Minibinder design against PhnA from Bifidobacterium

The binder covers a mostly helical patch of the Bifidobacterium PhnA protein, where small hydrophobic side chains lie between arginines and tryptophans. The target sequence may be just one domain of the protein.

Target sequence: MVDSTRFYTNLRTLKDGWAPLCLIAARKASVVHSTGGHGARSSAPLPLNVGAWQLQQDIEKLVNMMVTAAGLHAHHAMIVPDLIKGLLANPGRLESRTDWPMISALVDKAVLRLARTLDPPPDTKMIGWCPQCGCELRCTPLEIAGGYTACERCGKESKIKEVPRASMARLAVGGVRGTAAEIVRWLNPWGIEVKRNTITQWGKRGRLQPVGAAPDSGAPIYLVWDIWQELNRKKE

Starting binder, 82 residues: PSEKEKALEYFKELLEDVRNVVPGKLTKETALRALSFMGYMMGMEYPEFKKEVDQASKYVEENLEGSITHQEILELFLKYLN

Backbone model:
Amino acid sequence: MVDSTRFYTNLRTLKDGWAPLCLIAARKASVVHSTGGHGARSSAPLPLNVGAWQLQQDIEKLVNMMVTAAGLHAHHAMIVPDLIKGLLANPGRLESRTDWPMISALVDKAVLRLARTLDPPPDTKMIGWCPQCGCELRCTPLEIAGGYTACERCGKESKIKEVPRASMARLAVGGVRGTAAEIVRWLNPWGIEVKRNTITQWGKRGRLQPVGAAPDSGAPIYLVWDIWQELNRKKE
Amino acid sequence: PSEKEKALEYFKELLEDVRNVVPGKLTKETALRALSFMGYMMGMEYPEFKKEVDQASKYVEENLEGSITHQEILELFLKYLN
């Protein structure tokens, strides 16, 4: 359960982080006319920061919902920091609501997303799992250029170009399994994009057979190898 | 070395990857998954030798009644390679 002090601290964090977030979201790919018209193929200059843009929209919706839920009036000219200032000046209006835990959780998540956006972790790539202990191996571009990495958990040194192959062997014969959600989380860092719903639909249509069920939720458990083979099946 | 010799050494490397995960005898199910892995990797690196792995996989699927050793898997590949 999140107490009121944490919630209002989080609101201050959102307020203070709004202007930096807007600056990041405003950085976007310029289309072709930025460098003399003919050189546009040389780059999309900067990609649209879709993640920052989406976070901006989500915070705006959340703050407006909270203002309405708190019974506060908002002028059409008010921006997100103004709305948050109103919430901070009128404490106690949200805590008696039946949906208070959900409101608090949404704000918690927004603050975490904001922190990642404003101070993202170092640019590393997931290269696979340690052949010895199975922990995640992530490397910077400099480490990849050096050709070797050491597992932070067990110290095992591995040639980086052999890690994907060793990881595939483990997926194939090691019985790695999980729910659709877990498998999506494990595969996405490798650049293998599969949606949870896709896995669920394969199960419904009989293209994918579960090997068990999660003990606490009953959710189907699949072998990762079976999903990987479905992803690589030639489609007509 | 010839492409055939390179493919054989690569198959041995793939089989060692399997041994690192399953050091003992493989059940039929595990052997078929191992051969599926090795067939995929062979197809990527030495595509003209993928069929020999697929033949070994078919043999195991059709004929194996118990377990198989890593050495026996290698011998199947060698049989179809030659």
């Amino acid at each position: 359960m999140v107490d009121s002090t944490r919630f209002y601290t989080n609101l201050r964090t959102l307020k203070d982080g709004w202007a930096p977030l807007c600056l990041i979201a405003a950085r976007k790919a310029s289309v072709v006319h930025s460098t003399g018209g003919h050189g546009a193929r040389s780059s999309a200059p900067l990609p649209l920061n879709v993640g920052a843009w989406q976070l901006q929209q989500d915070i705006e919706k959340l703050v407006n919902m909270m203002v309405t839920a708190a019974g506060l009036h908002a002028h059409h000219a008010m921006i997100v920091p103004d709305l948050i200032k109103g919430l901070l000046a009128n404490p106690g209006r949200l805590e008696s609501r039946t949906d208070w835990p959900m409101i608090s959780a949404l704000v918690d998540k927004a603050v975490l997303r904001l922190a990642r956006t404003l101070d993202p972790p170092p640019d590393t790539k997931m290269i696979g799992w340690c052949p010895q202990c199975g922990c995640e191996l992530r490397c910077t571009p400099l480490e990849i250029a050096g050709g070797y990495t050491a597992c932070e958990r067990c110290g095992k040194e591995s040639k980086i170009k052999e890690v994907p192959r060793a990881s595939m062997a483990r997926l194939a014969v090691g019985g790695v399994r999980g729910t659709a959600a877990e498998i999506v989380r494990w595969l996405n860092p490798w650049g293998i994009e599969v949606k949870r719903n896709t896995i669920t639909q394969w199960g419904k249509r009989g293209r994918l057979q579960p090997v068990g069920a999660a003990p606490d939720s009953g959710a189907p458990i699949y072998l990762v190898w079976d999903i990987w083979q479905e992803l690589n099946r030639k489609k007509e | 070395p010839s492409e055939k010799e390179k493919a054989l050494e690569y198959f041995k490397e793939l089989l060692e990857d399997v041994r690192n995960v399953v050091p003992g005898k493989l059940t039929k199910e595990t052997a078929l998954r191992a051969l599926s892995f090795m067939g995929y990797m062979m197809g990527m690196e030495y595509p003209e030798f993928k069929k020999e792995v697929d033949q070994a996989s078919k043999y195991v699927e059709e004929n194996l009644e118990g377990s198989i050793t890593h050495q026996e898997i290698l011998e199947l590949f060698l049989k179809y390679l030659n």

All structures and outcomes here are computed, and no experiment backs them.

One side of the patch runs from R165 to V173, and the other includes L223, W225 and W228. On the binder's first helix, E13 and D17 form salt bridges with R165, while Y10 and L14 lie against it. The second helix spans the patch, with F37 in the middle. Residues numbered 165 and above are the target's, and lower numbers are the binder's unless stated otherwise.

Mutant 1. The edits, all in the second helix, are T to S at position 30, R to H at 33 and A to P at 34. T30 rests on V173, R33 lies against A172 and L223, and A34 grazes V173. Per the model, the set probably impairs recognition of the target severely. No reliable complex emerges. Proline may disrupt the helix, but the edits cannot be separated.

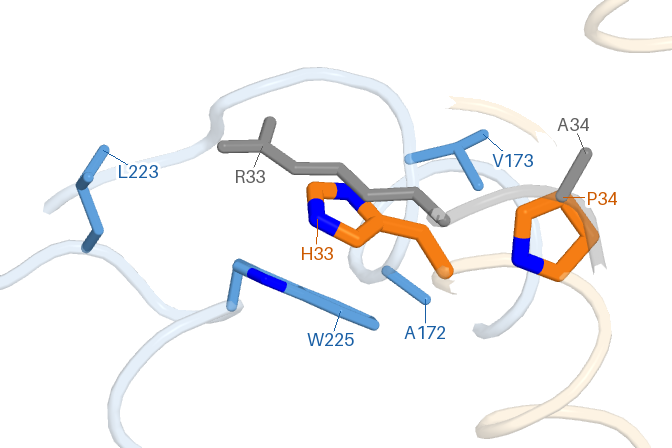
R to H at 33 and A to P at 34 near A172, V173, L223 and W225, with old side chains gray, new ones orange and target residues blue. Only one of the repeated predictions is pictured each time, with dashes for its possible hydrogen bonds; only those that persist from model to model count as bonds in the text.

Mutant 2. The edits are E to K at position 13, V to E at 21 and F to W at 37. E13 pairs with R165, V21 touches R170 and V173, and F37 contacts R165, M168, A169, A172 and W225. Under these edits, predicted affinity moves sharply downward, and the binder cannot be placed with confidence. Like charges near R165, an acid against V173 and an oversized ring are all plausible causes.

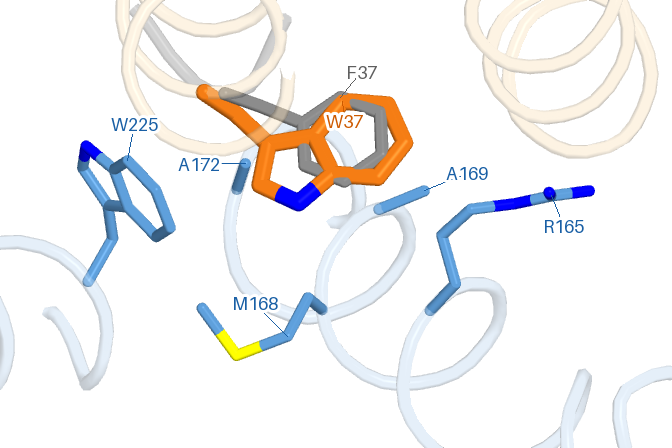
F to W at 37, laid onto the earlier design's pose, with R165, M168, A169, A172 and W225.

Mutant 3. The edits are D to E at position 17, A to K at 34 and F to L at 37, replacing a salt-bridge partner of R165, the alanine beside V173 and the central ring. Swapping these in is expected to leave a much weaker binder. Its placement is uncertain, so no contacts can be read. Lysine may be too long and too charged for position 34.

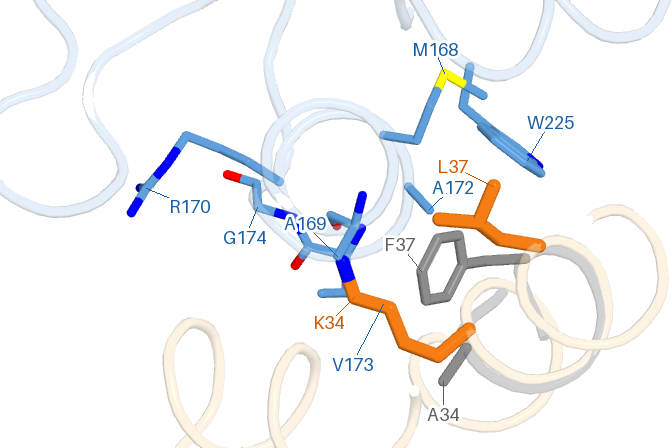
F to L at 37 and A to K at 34, laid onto the earlier design's pose, near M168, A169, A172, V173 and W225.

Mutant 4. The edit is V to Q at position 22, in the loop after the first helix, where valine touches V173. Per the model, it probably leaves recognition about as it was, and it is not carried forward. Q22 keeps the contact and hydrogen-bonds to the V173 backbone, while R33 and S36 settle against W225. The new bond may only repay the cost of taking the amide out of water.

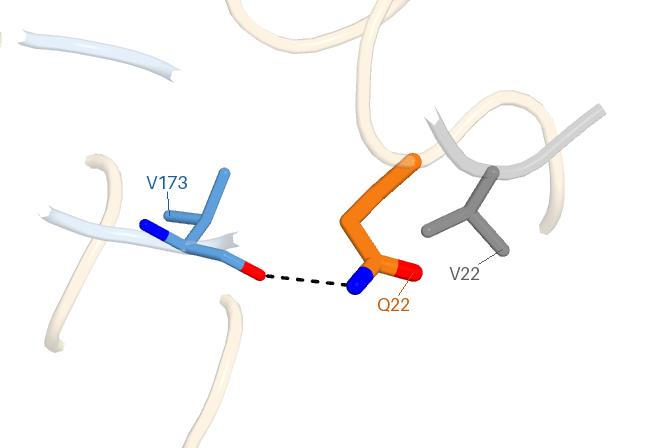
V to Q at 22 beside V173.

Mutant 5. The edit is F to M at position 37, whose ring lies among R165, M168, A169, A172 and W225. Under this edit, computed affinity moves upward, and the mutant becomes the best design so far. M37 leaves R165 but keeps the rest, and R33 gains W225. A flexible side chain may fit these particular neighbors more easily, though the contacts do not clearly explain the gain.

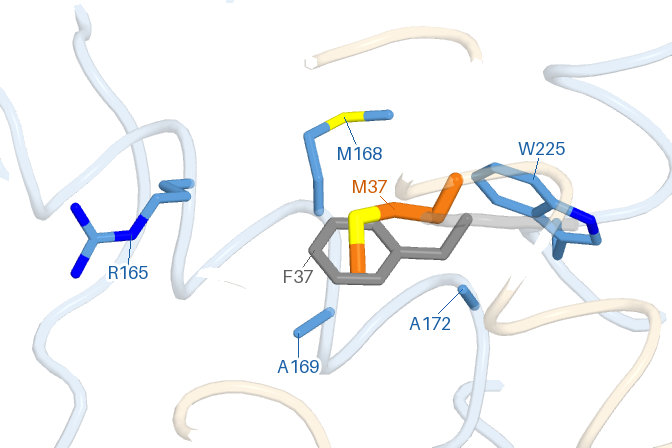
F to M at 37 among R165, M168, A169, A172 and W225.

Mutant 6. The edits are Y to F at position 10, D to E at 17 and Y to A at 40. Y10 now only brushes R165, D17 pairs with it, and Y40 lies on W228. Swapping these in is predicted to weaken binding greatly. F10 still brushes R165, but E17 trades the salt bridge for contact with A166, and A40 has no lasting partner. Either loss could be responsible.

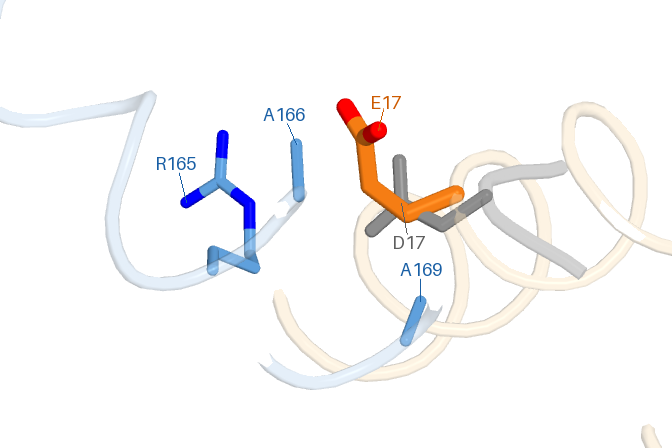
D to E at 17 near R165, A166 and A169.

Mutant 7. The edits are V to Q at position 22, M to F at 37 and M to E at 41. V22 touches V173, M37 sits among M168, A169, A172 and W225, and M41 contacts R165 and M168. Per the model, the set probably enhances recognition, and all three edits pass into the best design so far. Q22 bonds to the V173 backbone, F37 reaches R165 again, E41 lies against R165, and S36 gains a hydrogen bond to W225. D17 loses its close packing on R165 but keeps the salt bridge. This sequence differs from mutant 4 only at 41, which points to the glutamate. Its charge presumably suits the arginine, although no salt bridge appears between them.

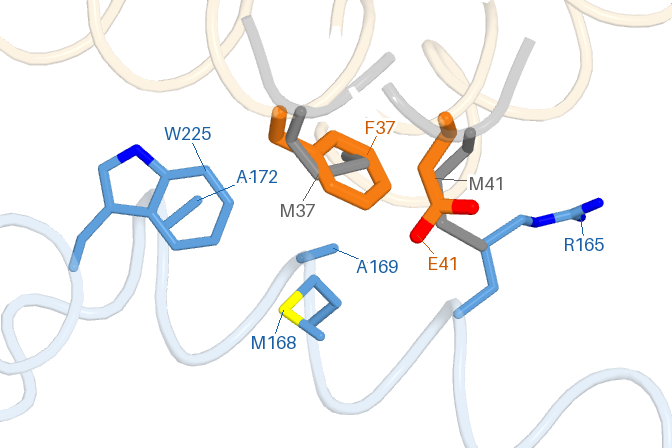
M to F at 37 and M to E at 41 with R165, M168, A169, A172 and W225.

Mutant 8. The edit is F to L at position 37, where the ring spans from R165 to W225. Under this edit, modelled affinity drops steeply. L37 touches M168, A172 and W228 but loses R165, A169 and W225. The hydrogen bonds from Q22 to V173 and from S36 to W225 and Q229 also go. Leucine seems too short to bridge the patch.

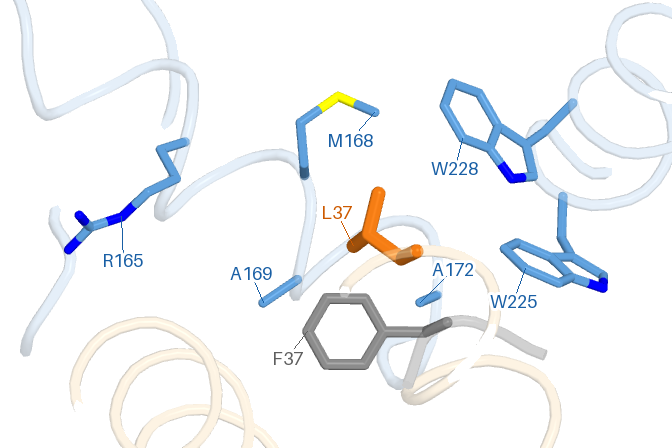
F to L at 37 with R165, M168, A169, A172, W225 and W228.

Mutant 9. The edits are F to I at position 37, Y to R at 40 and E to D at 41. Beyond the central ring, Y40 covers W228 and N232, and E41 meets R165. Swapping these in should, by prediction, leave a weaker binder. I37 picks up W228 but loses R165 and A169, R40 retains only W228, and D41 hardly reaches R165. S36 loses its hydrogen bonds too. Shorter reach toward R165 may matter, but no edit is isolated.

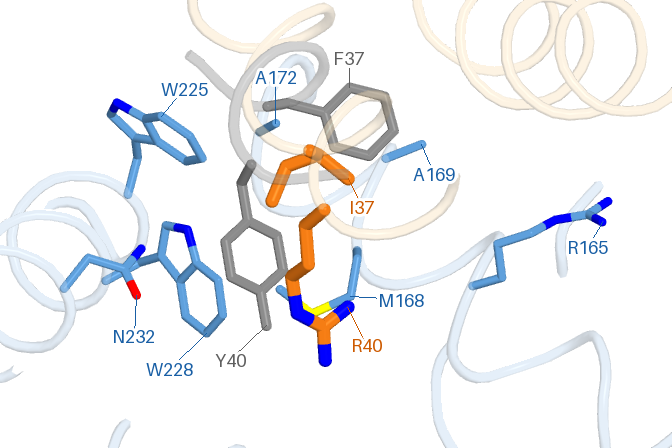
F to I at 37 and Y to R at 40 near R165, M168, A172, W225, W228 and N232.

Mutant 10. The edits are A to V at position 34, F to V at 37 and K to Y at 50. A34 skims V173, F37 fills the center, and K50, in the third helix, has no regular target contact. Per the model, recognition probably suffers badly. V37 holds only M168, A172 and W225, V34 skims A172 and V173, and Y50 stays clear. The Q22 bond to V173 and the S36 bond to W225 disappear. Moving bulk from 37 to 34 may unseat the helix.

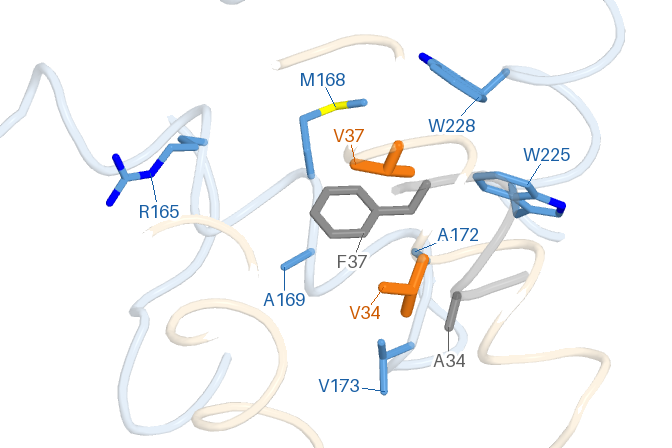
F to V at 37 and A to V at 34 near M168, A169, A172, V173 and W225.

Mutant 11. The edits are Q to V at position 22, E to M at 41 and E to R at 61. Q22 bonds to V173, E41 touches R165, and E61, in the third helix, is away from the interface. Under these edits, predicted affinity falls a long way. V22 scarcely meets V173, M41 still touches R165, and R61 finds no partner. Undoing both retained edits is the likely cause, although R61 may contribute.

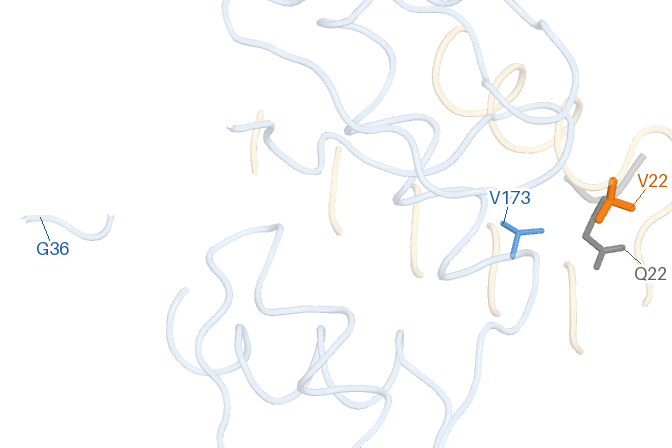
Q to V at 22 with the target's G36 and V173.

Mutant 12. The edit is L to Y at position 14, in the first helix, where leucine lies against R165. Swapping in tyrosine is expected to give a far weaker binder. Y14 extends to M168 and A169, and D17 bonds to the A166 backbone, but F37 loses R165 and S36 loses its bonds to W225 and Q229. The larger ring probably intrudes on space that F37 needs.

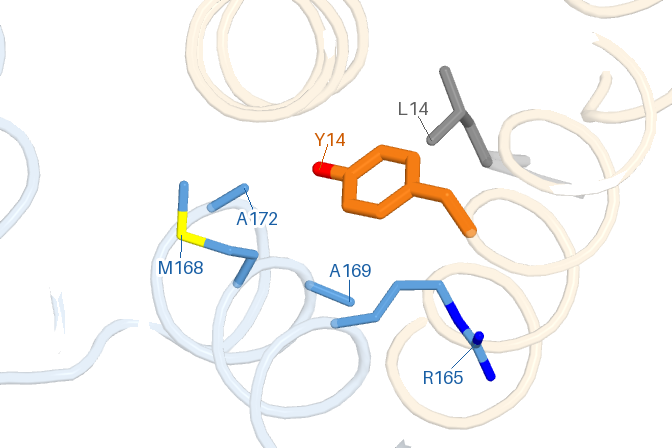
L to Y at 14 with R165, M168, A169 and A172.

Mutant 13. The edit is F to M at position 37, the ring between R165 and W225, this time with Q22 and E41 present. Per the model, it probably impairs recognition greatly. As in mutant 5, M37 keeps the other partners and misses R165. R33 gains L223, and S36 loses its bond to W225. The opposite outcomes suggest that position 37 depends on its neighbors, with methionine perhaps needing the hydrophobic M41 alongside.

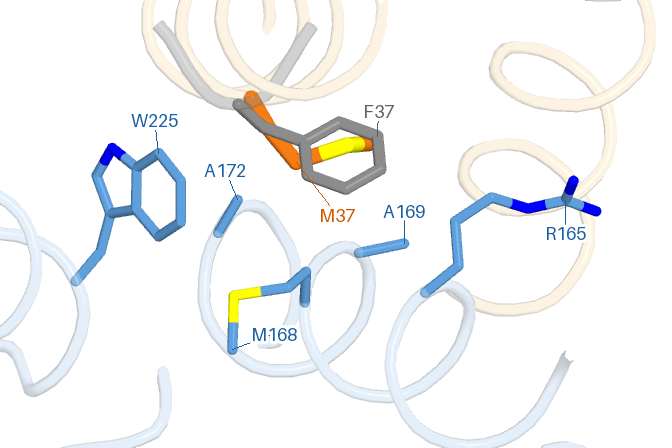
F to M at 37 with R165, M168, A169, A172 and W225.

Mutant 14. The edit is R to I at position 33, where arginine lies on W225. Under this edit, computed affinity moves far downward. I33 touches A172 and W225, but the binder shifts, T30 leaves V173 and F37 leaves A172. A short, branched side chain probably cannot lie along the tryptophan as arginine does.

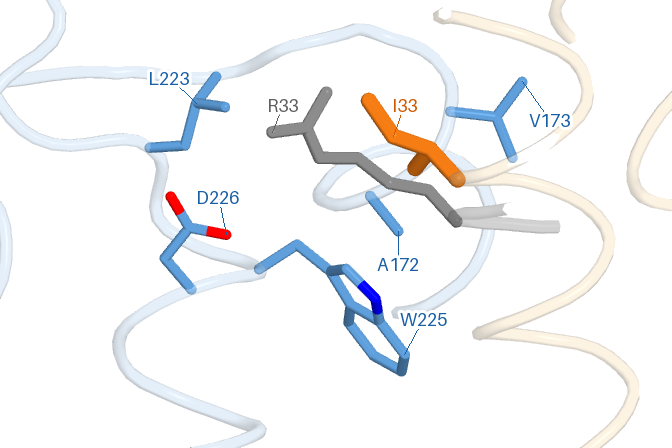
R to I at 33 near A172, V173, L223, W225 and D226.

Mutant 15. The edits are Q to E at position 22, R to K at 33 and F to S at 37, changing the partner of the V173 backbone, a contact on W225 and the central ring. Swapping these in is predicted to leave a much poorer binder. No dependable pose results. Serine would leave the hydrophobic center unfilled, and a charged glutamate cannot donate glutamine's hydrogen bond, so several causes are possible.

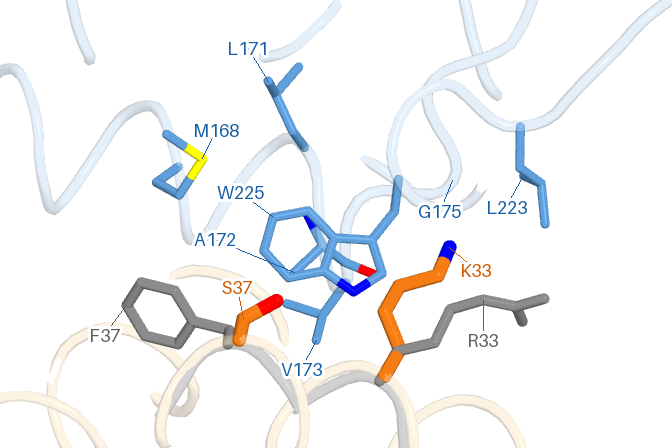
F to S at 37 and R to K at 33, laid onto the earlier design's pose, near M168, A172, V173, L223 and W225.

Mutant 16. The edit is F to Y at position 37, adding a hydroxyl to the ring that contacts R165, M168, A169, A172 and W225. Per the model, recognition is probably much reduced. Y37 hydrogen-bonds to the R165 backbone, and R33 to the backbones of A172 and V173. However, R33 leaves W225, T30 leaves V173, and Q22 loses its bond. Accommodating the hydroxyl apparently costs more than the new bonds return.

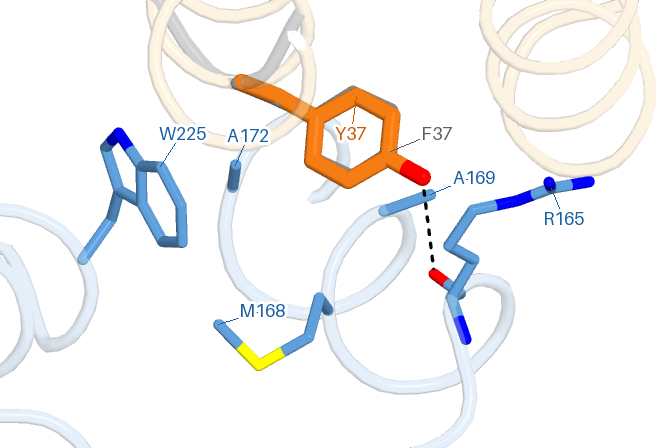
F to Y at 37, with the old binder laid onto the new pose, among R165, M168, A169, A172 and W225.

Mutant 17. The edits are Y to Q at position 10, D to N at 17 and F to M at 37. All three old residues meet R165, D17 through a salt bridge. Under these edits, expected affinity declines sharply. Q10 only grazes R165, N17 moves to A166, and M37 and E41 both lose the arginine. A new salt bridge from E45 to R165 evidently does not compensate. M37 alone is already costly in this setting, so the share of the other edits is unclear.

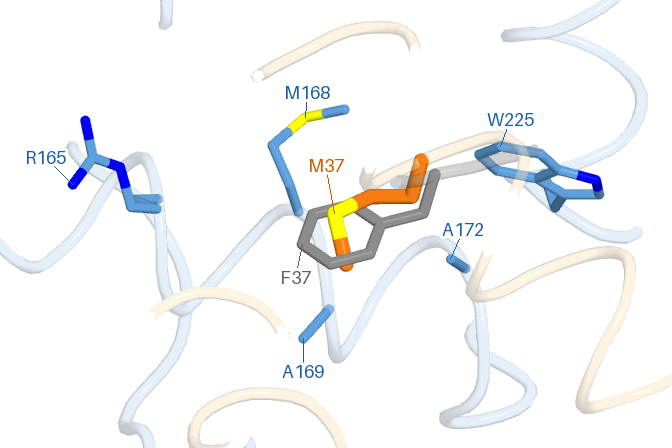
F to M at 37 beside R165, M168, A169, A172 and W225.

Mutant 18. The edit is A to L at position 34, where alanine makes only slight contact with V173. Swapping in leucine leaves a far weaker binder in the prediction, with no trustworthy placement. The slight contact probably conceals a tight space that a larger side chain cannot enter.

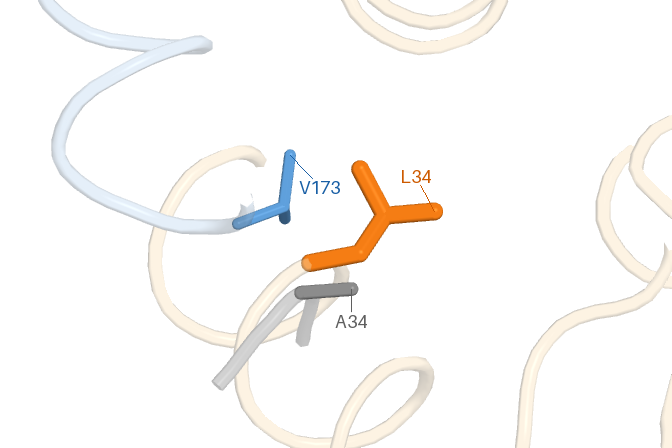
A to L at 34 beside V173.

The best design overall is mutant 7, which differs from the start by V to Q at position 22 and M to E at 41. Its modelled interface is confident, and it is predicted to bind far better than the starting binder.

Final binder: PSEKEKALEYFKELLEDVRNVQPGKLTKETALRALSFMGYEMGMEYPEFKKEVDQASKYVEENLEGSITHQEILELFLKYLN

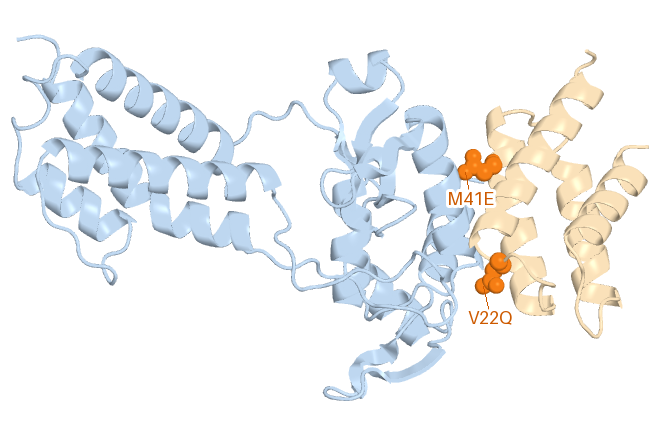
The whole final complex, with the target pale blue, the binder pale orange and side chains that differ from the start as orange spheres.

The predictions favor a binder that surrounds the target's R165 with acids at 13, 17 and 41 and packs against it with Y10 and L14. Across M168, A169 and A172 they favor phenylalanine at 37, with methionine preferred only in the setting of V22 and M41. Around V173, the preferred design has V18, V21 and T30, a small alanine at 34, and Q22 bonding to the backbone, although that glutamine makes little difference alone. On the tryptophan side, it has a long arginine at 33 on W225, serine at 36 bonding to W225 and Q229, and an aromatic Y40 against W228 and N232.

The predictions argue against extra bulk at 14 or 34, isoleucine at 33, and leucine or tyrosine at 37. Replacing the acids at 13 and 17 also looks unfavorable, though those edits come only in combination. New contacts are a poor guide when they displace the existing ones on R165, V173 and W225.